# Mutating a minibinder against a phage tail protein

The starting design was a 79-residue helical minibinder that sat against its target, a phage tail protein, mainly through its second helix.

Target sequence: MTSYRTIDGDVLDAICKAELGSEAHVPAVLEANPHLADLGPVYPAGILITLPAVTATVATGAIRLWGRT

Starting binder sequence: SSKLKEAFKKLSKGSIRTYLLQKVLKFMSKEEGREELEAAIEVHPEEAKEMAEMLKSFGSPKAKKAAEALEELIKELLS

Folding the sequences together gives this model.
Amino acid sequence: MTSYRTIDGDVLDAICKAELGSEAHVPAVLEANPHLADLGPVYPAGILITLPAVTATVATGAIRLWGRT
Amino acid sequence: SSKLKEAFKKLSKGSIRTYLLQKVLKFMSKEEGREELEAAIEVHPEEAKEMAEMLKSFGSPKAKKAAEALEELIKELLS
Repeated sequence: MTSYRTIDGDVLDAICKAELGSEAHVPAVLEANPHLADLGPVYPAGILITLPAVTATVATGAIRLWGRT
Repeated sequence: SSKLKEAFKKLSKGSIRTYLLQKVLKFMSKEEGREELEAAIEVHPEEAKEMAEMLKSFGSPKAKKAAEALEELIKELLS
């Protein structure tokens, strides 16, 4: 598991794609980071996000929702 | 709330859906943020309906409860 520090203008689905390889990891990241619940939709700089180790294939519904290609 | 609507104008469809999920989960766990979730539904009702269907497709009890909560709010707002 790793940490990510946001930059001004970050959005979570883009962070998940860049750092974890897929936007489908958004639900897992939100569950691991309860402090994100009070933010958004665009994050300020300096927010620390714990990126959980995701080794399992995510659900097909999450893939379709975020338009993964 | 008006800041939220302005922010949505600049967001991709994927980012709007991400915010909806974030607020659905906040609402279910903390019983807070109903107003933020309702504002997102009002601005993007079709995305909210798609989110509910997606949550059902996850197949987990948590996702099913989230879908039910979201559908109830959509019904209230559209009634």

Along helix 2, binder Ser15 hydrogen-bonded to target Asp13, while binder Thr18, Leu21 and Leu25 covered a hydrophobic patch that included target Leu12, Val26, Pro27 and Leu30. Binder Tyr19, Gln22 and Lys23 met the target's stretch from Leu36 to Tyr43. Outside that helix, binder Met54 and Phe58 touched target Leu65 and Ala62, respectively.

Nothing here was measured: all structures and outcomes are computational predictions. Each variant was made from, and compared with, the best design up to that point, called the working design.

## 1. Q22F

For Q22F, the predicted result was a loss of binding relative to the starting design. Binder Gln22, in helix 2, had hydrogen-bonded to target Tyr43 and to the backbone of Leu36 and Leu39, while resting against Leu30 and Ala37. The variant could not be placed reliably on the target. A phenylalanine side chain cannot make those hydrogen bonds, which probably explains the loss, and Gln22 stayed.

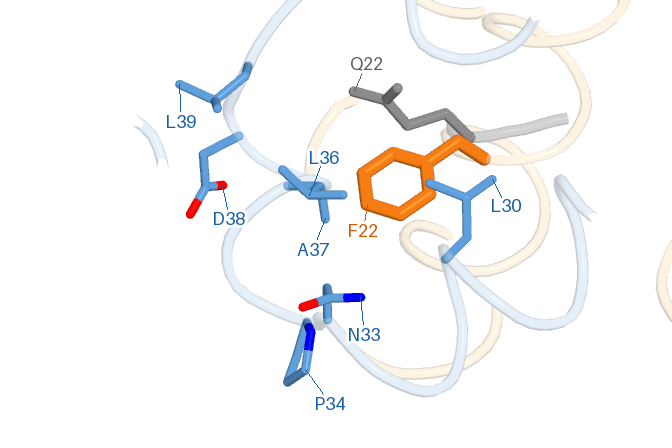
Q22F laid onto the earlier design's pose near target Leu30, Leu36, Ala37 and Leu39, with the old side chain gray, the new one orange and target residues blue. In every panel, a dashed line is a polar contact in that particular model; the description keeps to bonds found in a majority of the models.

## 2. E47D

The predicted effect of E47D on affinity was beneficial. The mutation shortened a helix 4 side chain while keeping its negative charge. Neither Glu47 nor Asp47 had a steady contact with the target at this stage, so the contacts did not explain the gain. E47D was carried forward.

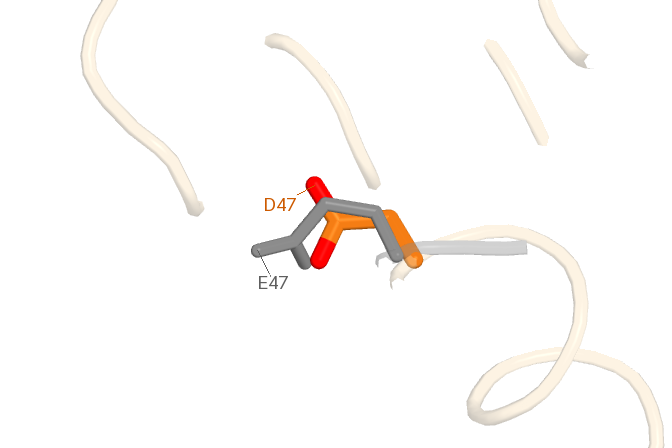
E47D, with no target residue close enough to be drawn.

## 3. G14Y/T18N/M54S/F58T

The modelled interface of G14Y/T18N/M54S/F58T was likely far worse than that of the working design. The binder's Gly14 backbone and Thr18 had both hydrogen-bonded to target Trp66. Binder Met54 had lain against target Gly61 and Leu65, and binder Phe58 against target Pro27, Gly61 and Ala62.

No dependable binding mode emerged. Tyrosine may have crowded the close approach that glycine allowed, and the other mutations removed nonpolar surface, but the blame could not be divided among them. None was kept.

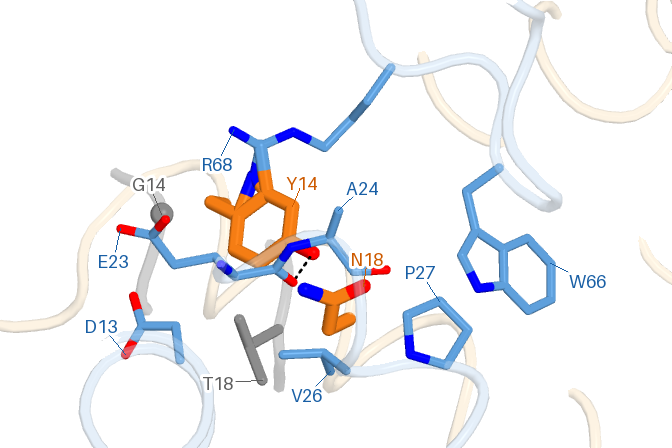
T18N and G14Y, with target residues including Asp13, Val26, Pro27 and Trp66.

## 4. S15T/F58Y/K62R/S79Q

The S15T/F58Y/K62R/S79Q substitutions enhanced predicted affinity for the target. Binder Thr15 kept serine's hydrogen bonds to target Asp13 and added packing against Val11 and Pro41, plausibly through its extra methyl group. In the loop after helix 4, binder Tyr58 stayed on target Pro27 and touched Ala59 in place of Gly61 and Ala62. Binder Arg62 preserved the salt bridge to target Glu31, and terminal position 79 had no steady contact in either form.

A close approach of like charges, between binder Glu32 and target Asp38, also disappeared. No single mutation could be credited, and all four entered the working design.

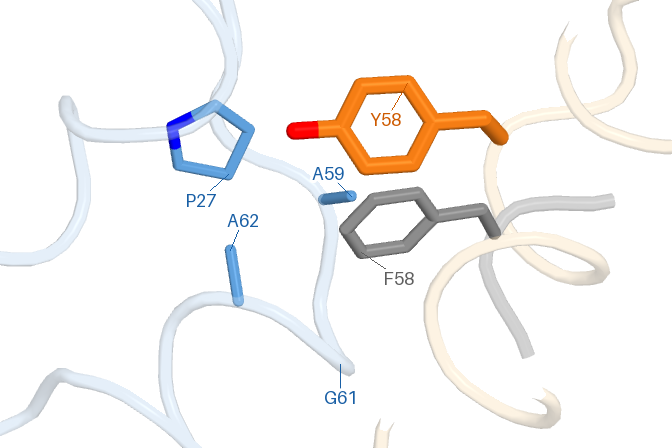
F58Y beside target Pro27, Ala59, Gly61 and Ala62.

## 5. T15A/Y19F/Q22F/Y58F

With T15A/Y19F/Q22F/Y58F, predicted binding showed a large loss relative to the working design. Each mutation removed a polar group, including the binder's Thr15 hydroxyl at target Asp13 and its Gln22 amide at target Leu36, Leu39 and Tyr43. The variant's position on the target was uncertain. Q22F had already fared poorly alone and was a reasonable suspect, though the other mutations may have contributed. The set was dropped.

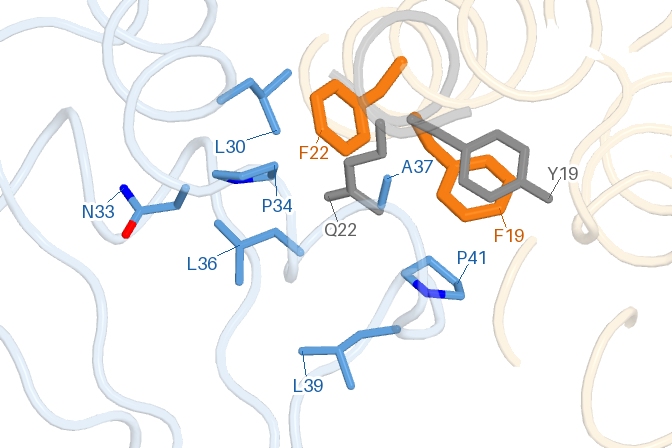
Q22F and Y19F, with target residues including Leu30, Leu36, Leu39 and Pro41.

## 6. Y19L

The expected effect of Y19L on affinity was strongly detrimental. Binder Tyr19 had lain across target Gly40 and Pro41, and with leucine no convincing complex was predicted. A glycine-proline loop offers a shallow surface that suits a flat ring, which a shorter, branched side chain may cover poorly. Tyr19 was retained.

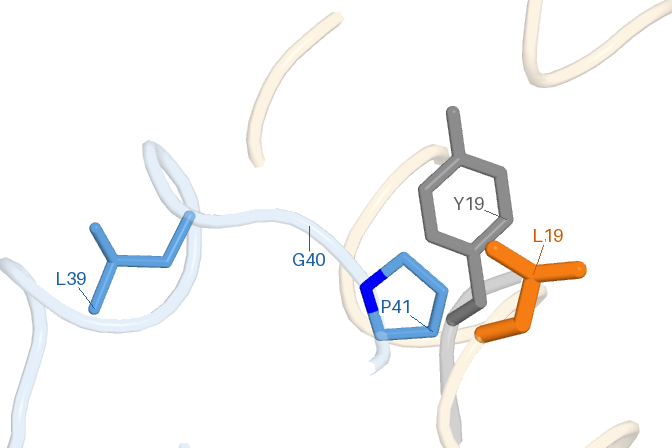
Y19L beside target Leu39, Gly40 and Pro41.

## 7. L11M

L11M gave a computed interface that was likely worse than the working design's. In the binder loop before helix 2, Met11 touched target Pro41 just as Leu11 had. However, binder Thr15 lost its packing against that proline, and binder Gln22 its packing against target Leu36. The more flexible methionine may have supported this region less well, and it was not adopted.

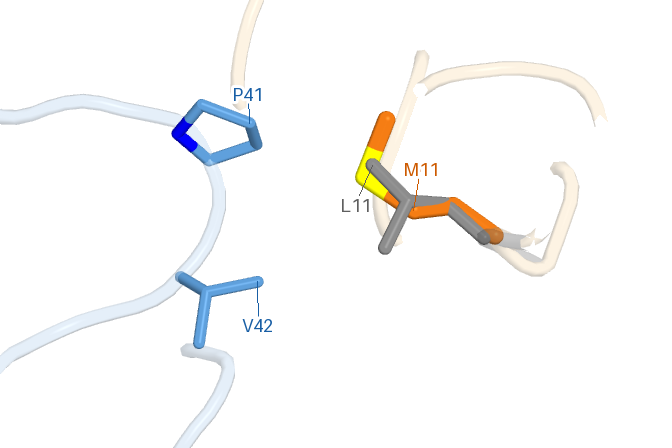
L11M beside target Pro41 and Val42.

## 8. L21K/K23A/K30L/R62K

The L21K/K23A/K30L/R62K substitutions sharply reduced predicted affinity. Binder Leu21 had covered target Pro27 and Leu30, and binder Lys23 had hydrogen-bonded to the backbone of target Ala37 and Leu39. Binder Lys30 and Arg62 had formed salt bridges with target Asp38 and Glu31, respectively.

The variant had no well-defined placement and was discarded. Putting a charge on a hydrophobic patch while removing polar partners nearby could account for this, although the effects were not separated.

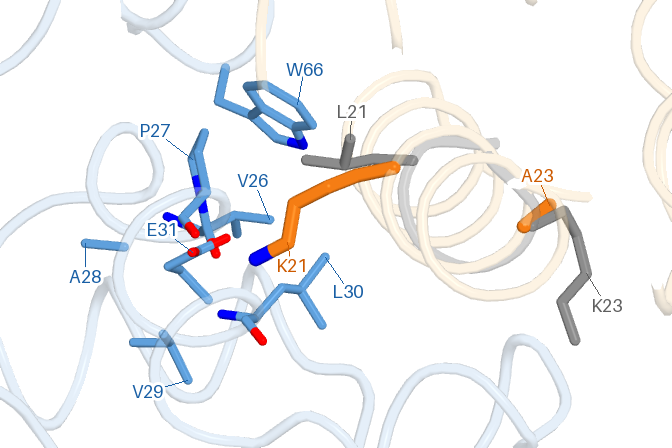
L21K and K23A laid onto the earlier design's pose, with target residues including Pro27, Leu30, Glu31 and Trp66.

## 9. Y58Q

For Y58Q, computed binding fell below that of the working design. Binder Tyr58 had rested on target Pro27 and Ala59, whereas Gln58 only grazed target Ala62. Packing also disappeared between binder Thr15 and target Pro41, and between binder Gln22 and target Tyr43. Both phenylalanine and tyrosine had reached Pro27, suggesting that the ring was the useful feature. Tyr58 stayed.

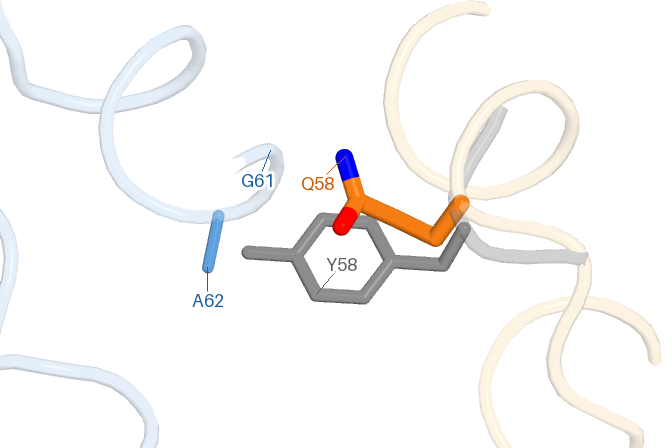
Y58Q near target Gly61 and Ala62, with the old binder laid onto the new pose.

## 10. R17V/L21K/M51Y/M54S

The modelled effect of R17V/L21K/M51Y/M54S on affinity was severely detrimental. Binder Arg17, Met51 and Met54 had all gathered around target Leu65 and Trp66, with Arg17 also hydrogen-bonding to the Leu65 backbone. The prediction gave no trustworthy arrangement for the variant. Reshaping this hydrophobic cradle was one possible cause, and again placing lysine at binder position 21 was another. The working design was unchanged.

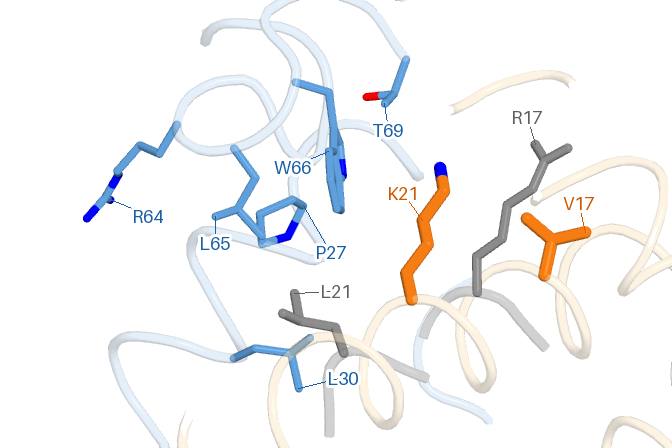
L21K and R17V, with target residues including Pro27, Leu30, Leu65 and Trp66.

## 11. Y19R

The interface predicted for Y19R was likely much worse than that of the working design. The binder ring that had covered target Gly40 and Pro41 gave way to a flexible, charged side chain, and the complex could not be modelled with confidence. Together with Y19L, this suggested that neither length nor hydrophobicity alone could replace tyrosine. The mutation was rejected.

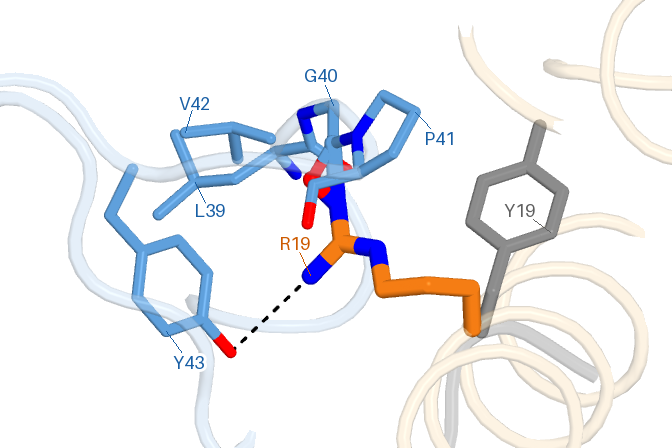
Y19R beside the target loop from Leu39 to Tyr43.

## 12. E53R

The E53R substitution reduced expected affinity for the target. Binder Glu53, in helix 4, had only brushed target Arg64, and Arg53 made no steady contact. Reversing the charge may have turned a weak attraction into repulsion. Binder Thr15 and Gln22 also lost packing against target Pro41 and Leu36, respectively, which the local contacts did not explain. Glu53 was kept.

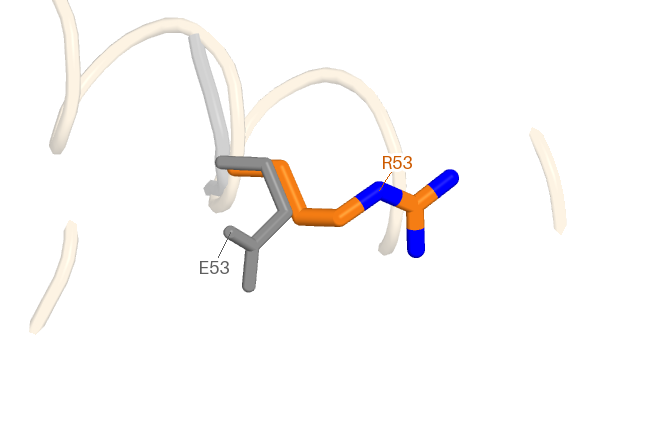
E53R with the old binder laid onto the new pose and no target residue close enough to be drawn.

## 13. Q22L

Q22L brought a large predicted loss of binding relative to the working design. Binder Gln22 had nestled among target Leu30, Leu36, Ala37 and Tyr43, hydrogen-bonding to Tyr43 and the backbone of Leu36 and Leu39. The variant found no reliable fit and was set aside. Leucine is close to glutamine in size, so the missing amide explained this result and Q22F better than bulk alone would.

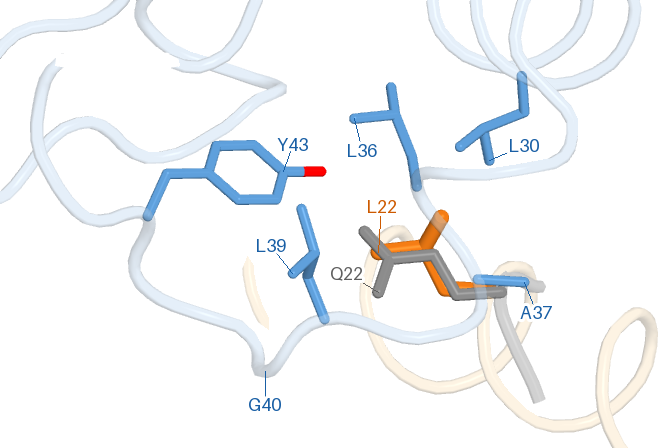
Q22L among target Leu30, Leu36, Ala37, Leu39, Gly40 and Tyr43.

## 14. L25R

The computed effect of L25R on affinity was highly detrimental. Binder Leu25 had made a nonpolar contact from helix 2 to target Leu30, and with arginine the binding mode became uncertain. The cost of partly burying a charge against leucine was a plausible reason, even with target Glu31 nearby. Leu25 remained.

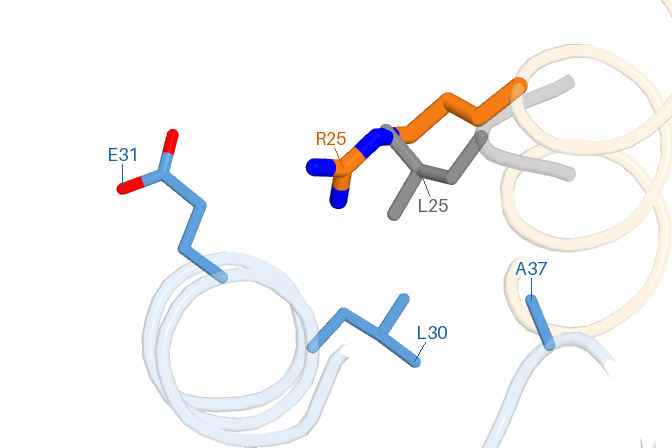
L25R beside target Leu30, Glu31 and Ala37.

## 15. A63L

The modelled interface of A63L was likely better than that of the working design. Binder Ala63, in helix 5, had made no steady contact, but the longer Leu63 reached target Glu31 and packed against it. Binder Ser60 also gained a hydrogen bond to Glu31. Leucine may have rested on the glutamate's nonpolar stem while leaving its carboxylate free for polar partners. A63L was carried forward.

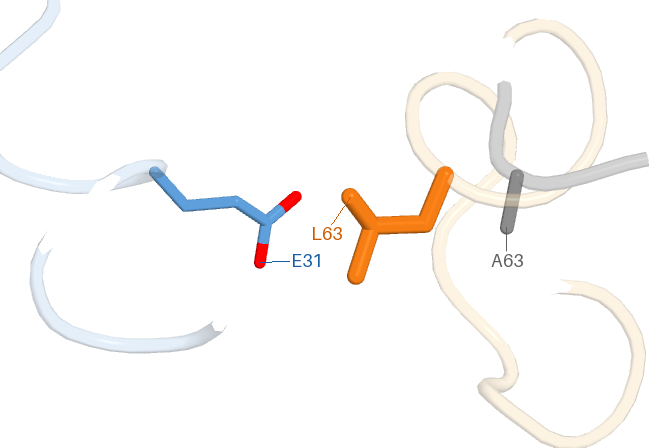
A63L beside target Glu31.

## 16. T18M

The T18M substitution greatly reduced predicted affinity. Binder Thr18 had fitted against target Leu12 and Val26 while hydrogen-bonding to Trp66, and no credible placement was found with methionine. The longer side chain lacks a hydroxyl and may have overfilled the space. The earlier variant containing T18N was consistent with a need for threonine's particular shape, though it did not isolate this position. Thr18 stayed.

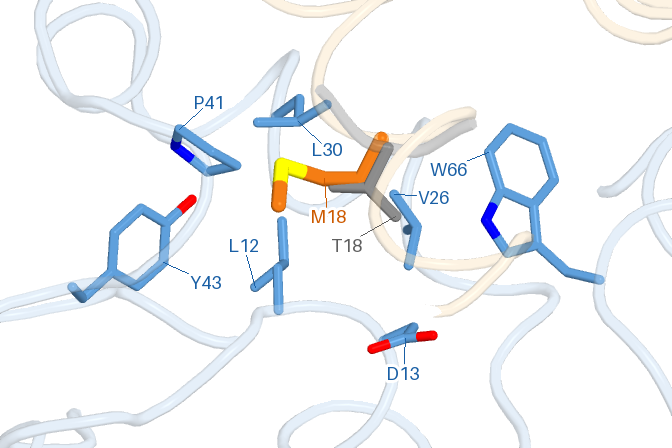
T18M, with target residues including Leu12, Asp13, Val26 and Trp66.

## 17. V24A

For V24A, the predicted result was a gain in binding over the working design. Binder position 24 lies in helix 2, but neither valine nor alanine steadily touched the target. Elsewhere, binder Met54 gained a contact with target Ala59. Alanine favors helices more than valine does, and its smaller size may have let the binder's helices settle differently, but the contacts gave no direct explanation. V24A was kept.

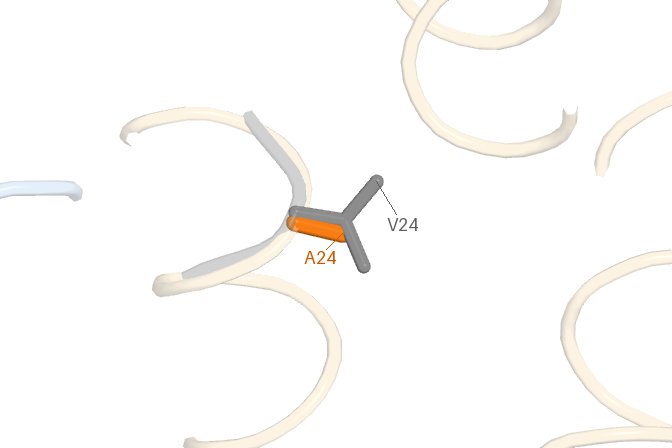
V24A, with no target residue close enough to be drawn.

## The final design and what the predictions favor

The best design carried S15T/V24A/E47D/F58Y/K62R/A63L/S79Q. It was predicted to bind far better than the starting design, and its interface was modelled with confidence.

Final binder sequence: SSKLKEAFKKLSKGTIRTYLLQKALKFMSKEEGREELEAAIEVHPEDAKEMAEMLKSYGSPRLKKAAEALEELIKELLQ

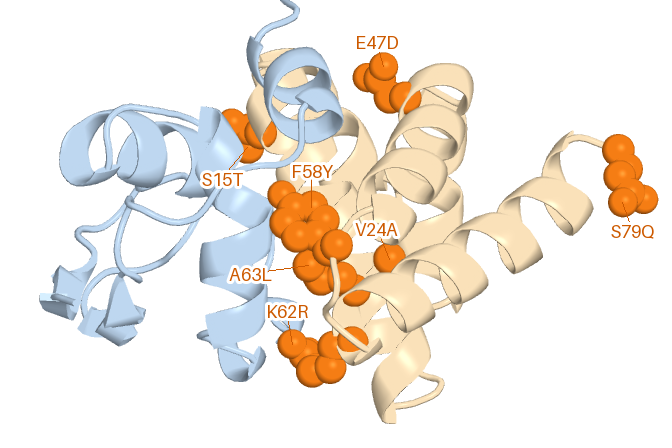
The whole final complex, with the target pale blue, the binder pale orange and side chains that differ from the start as orange spheres.

The predictions favor an interface carried by binder helix 2. Single mutations gave the clearest support for a small hydroxyl-bearing residue at position 18 beside target Trp66, a tyrosine ring at 19 over target Gly40 and Pro41, a glutamine amide at 22 for the backbone of target Leu36 and Leu39, and a nonpolar residue at 25 against target Leu30. Binder Thr15 at target Asp13, Leu21 on the hydrophobic patch and Lys23 at the target's backbone also appeared useful, but were changed only in combinations.

Around that helix, the models favor leucine at binder position 11 on target Pro41, an aromatic ring at 58 on target Pro27, leucine at 63 against target Glu31, and alanine at the noncontacting position 24. In the final model, binder Arg17, Met51 and Met54 enclosed target Leu65 and Trp66, while binder Asp47 and Glu50 formed salt bridges with target Arg68.

The predictions argue against putting a positive charge over target Leu30 or near target Arg64, replacing the binder's hydrogen-bonding Thr18 or Gln22 with hydrophobic residues, and giving up the rings that cover the target's prolines.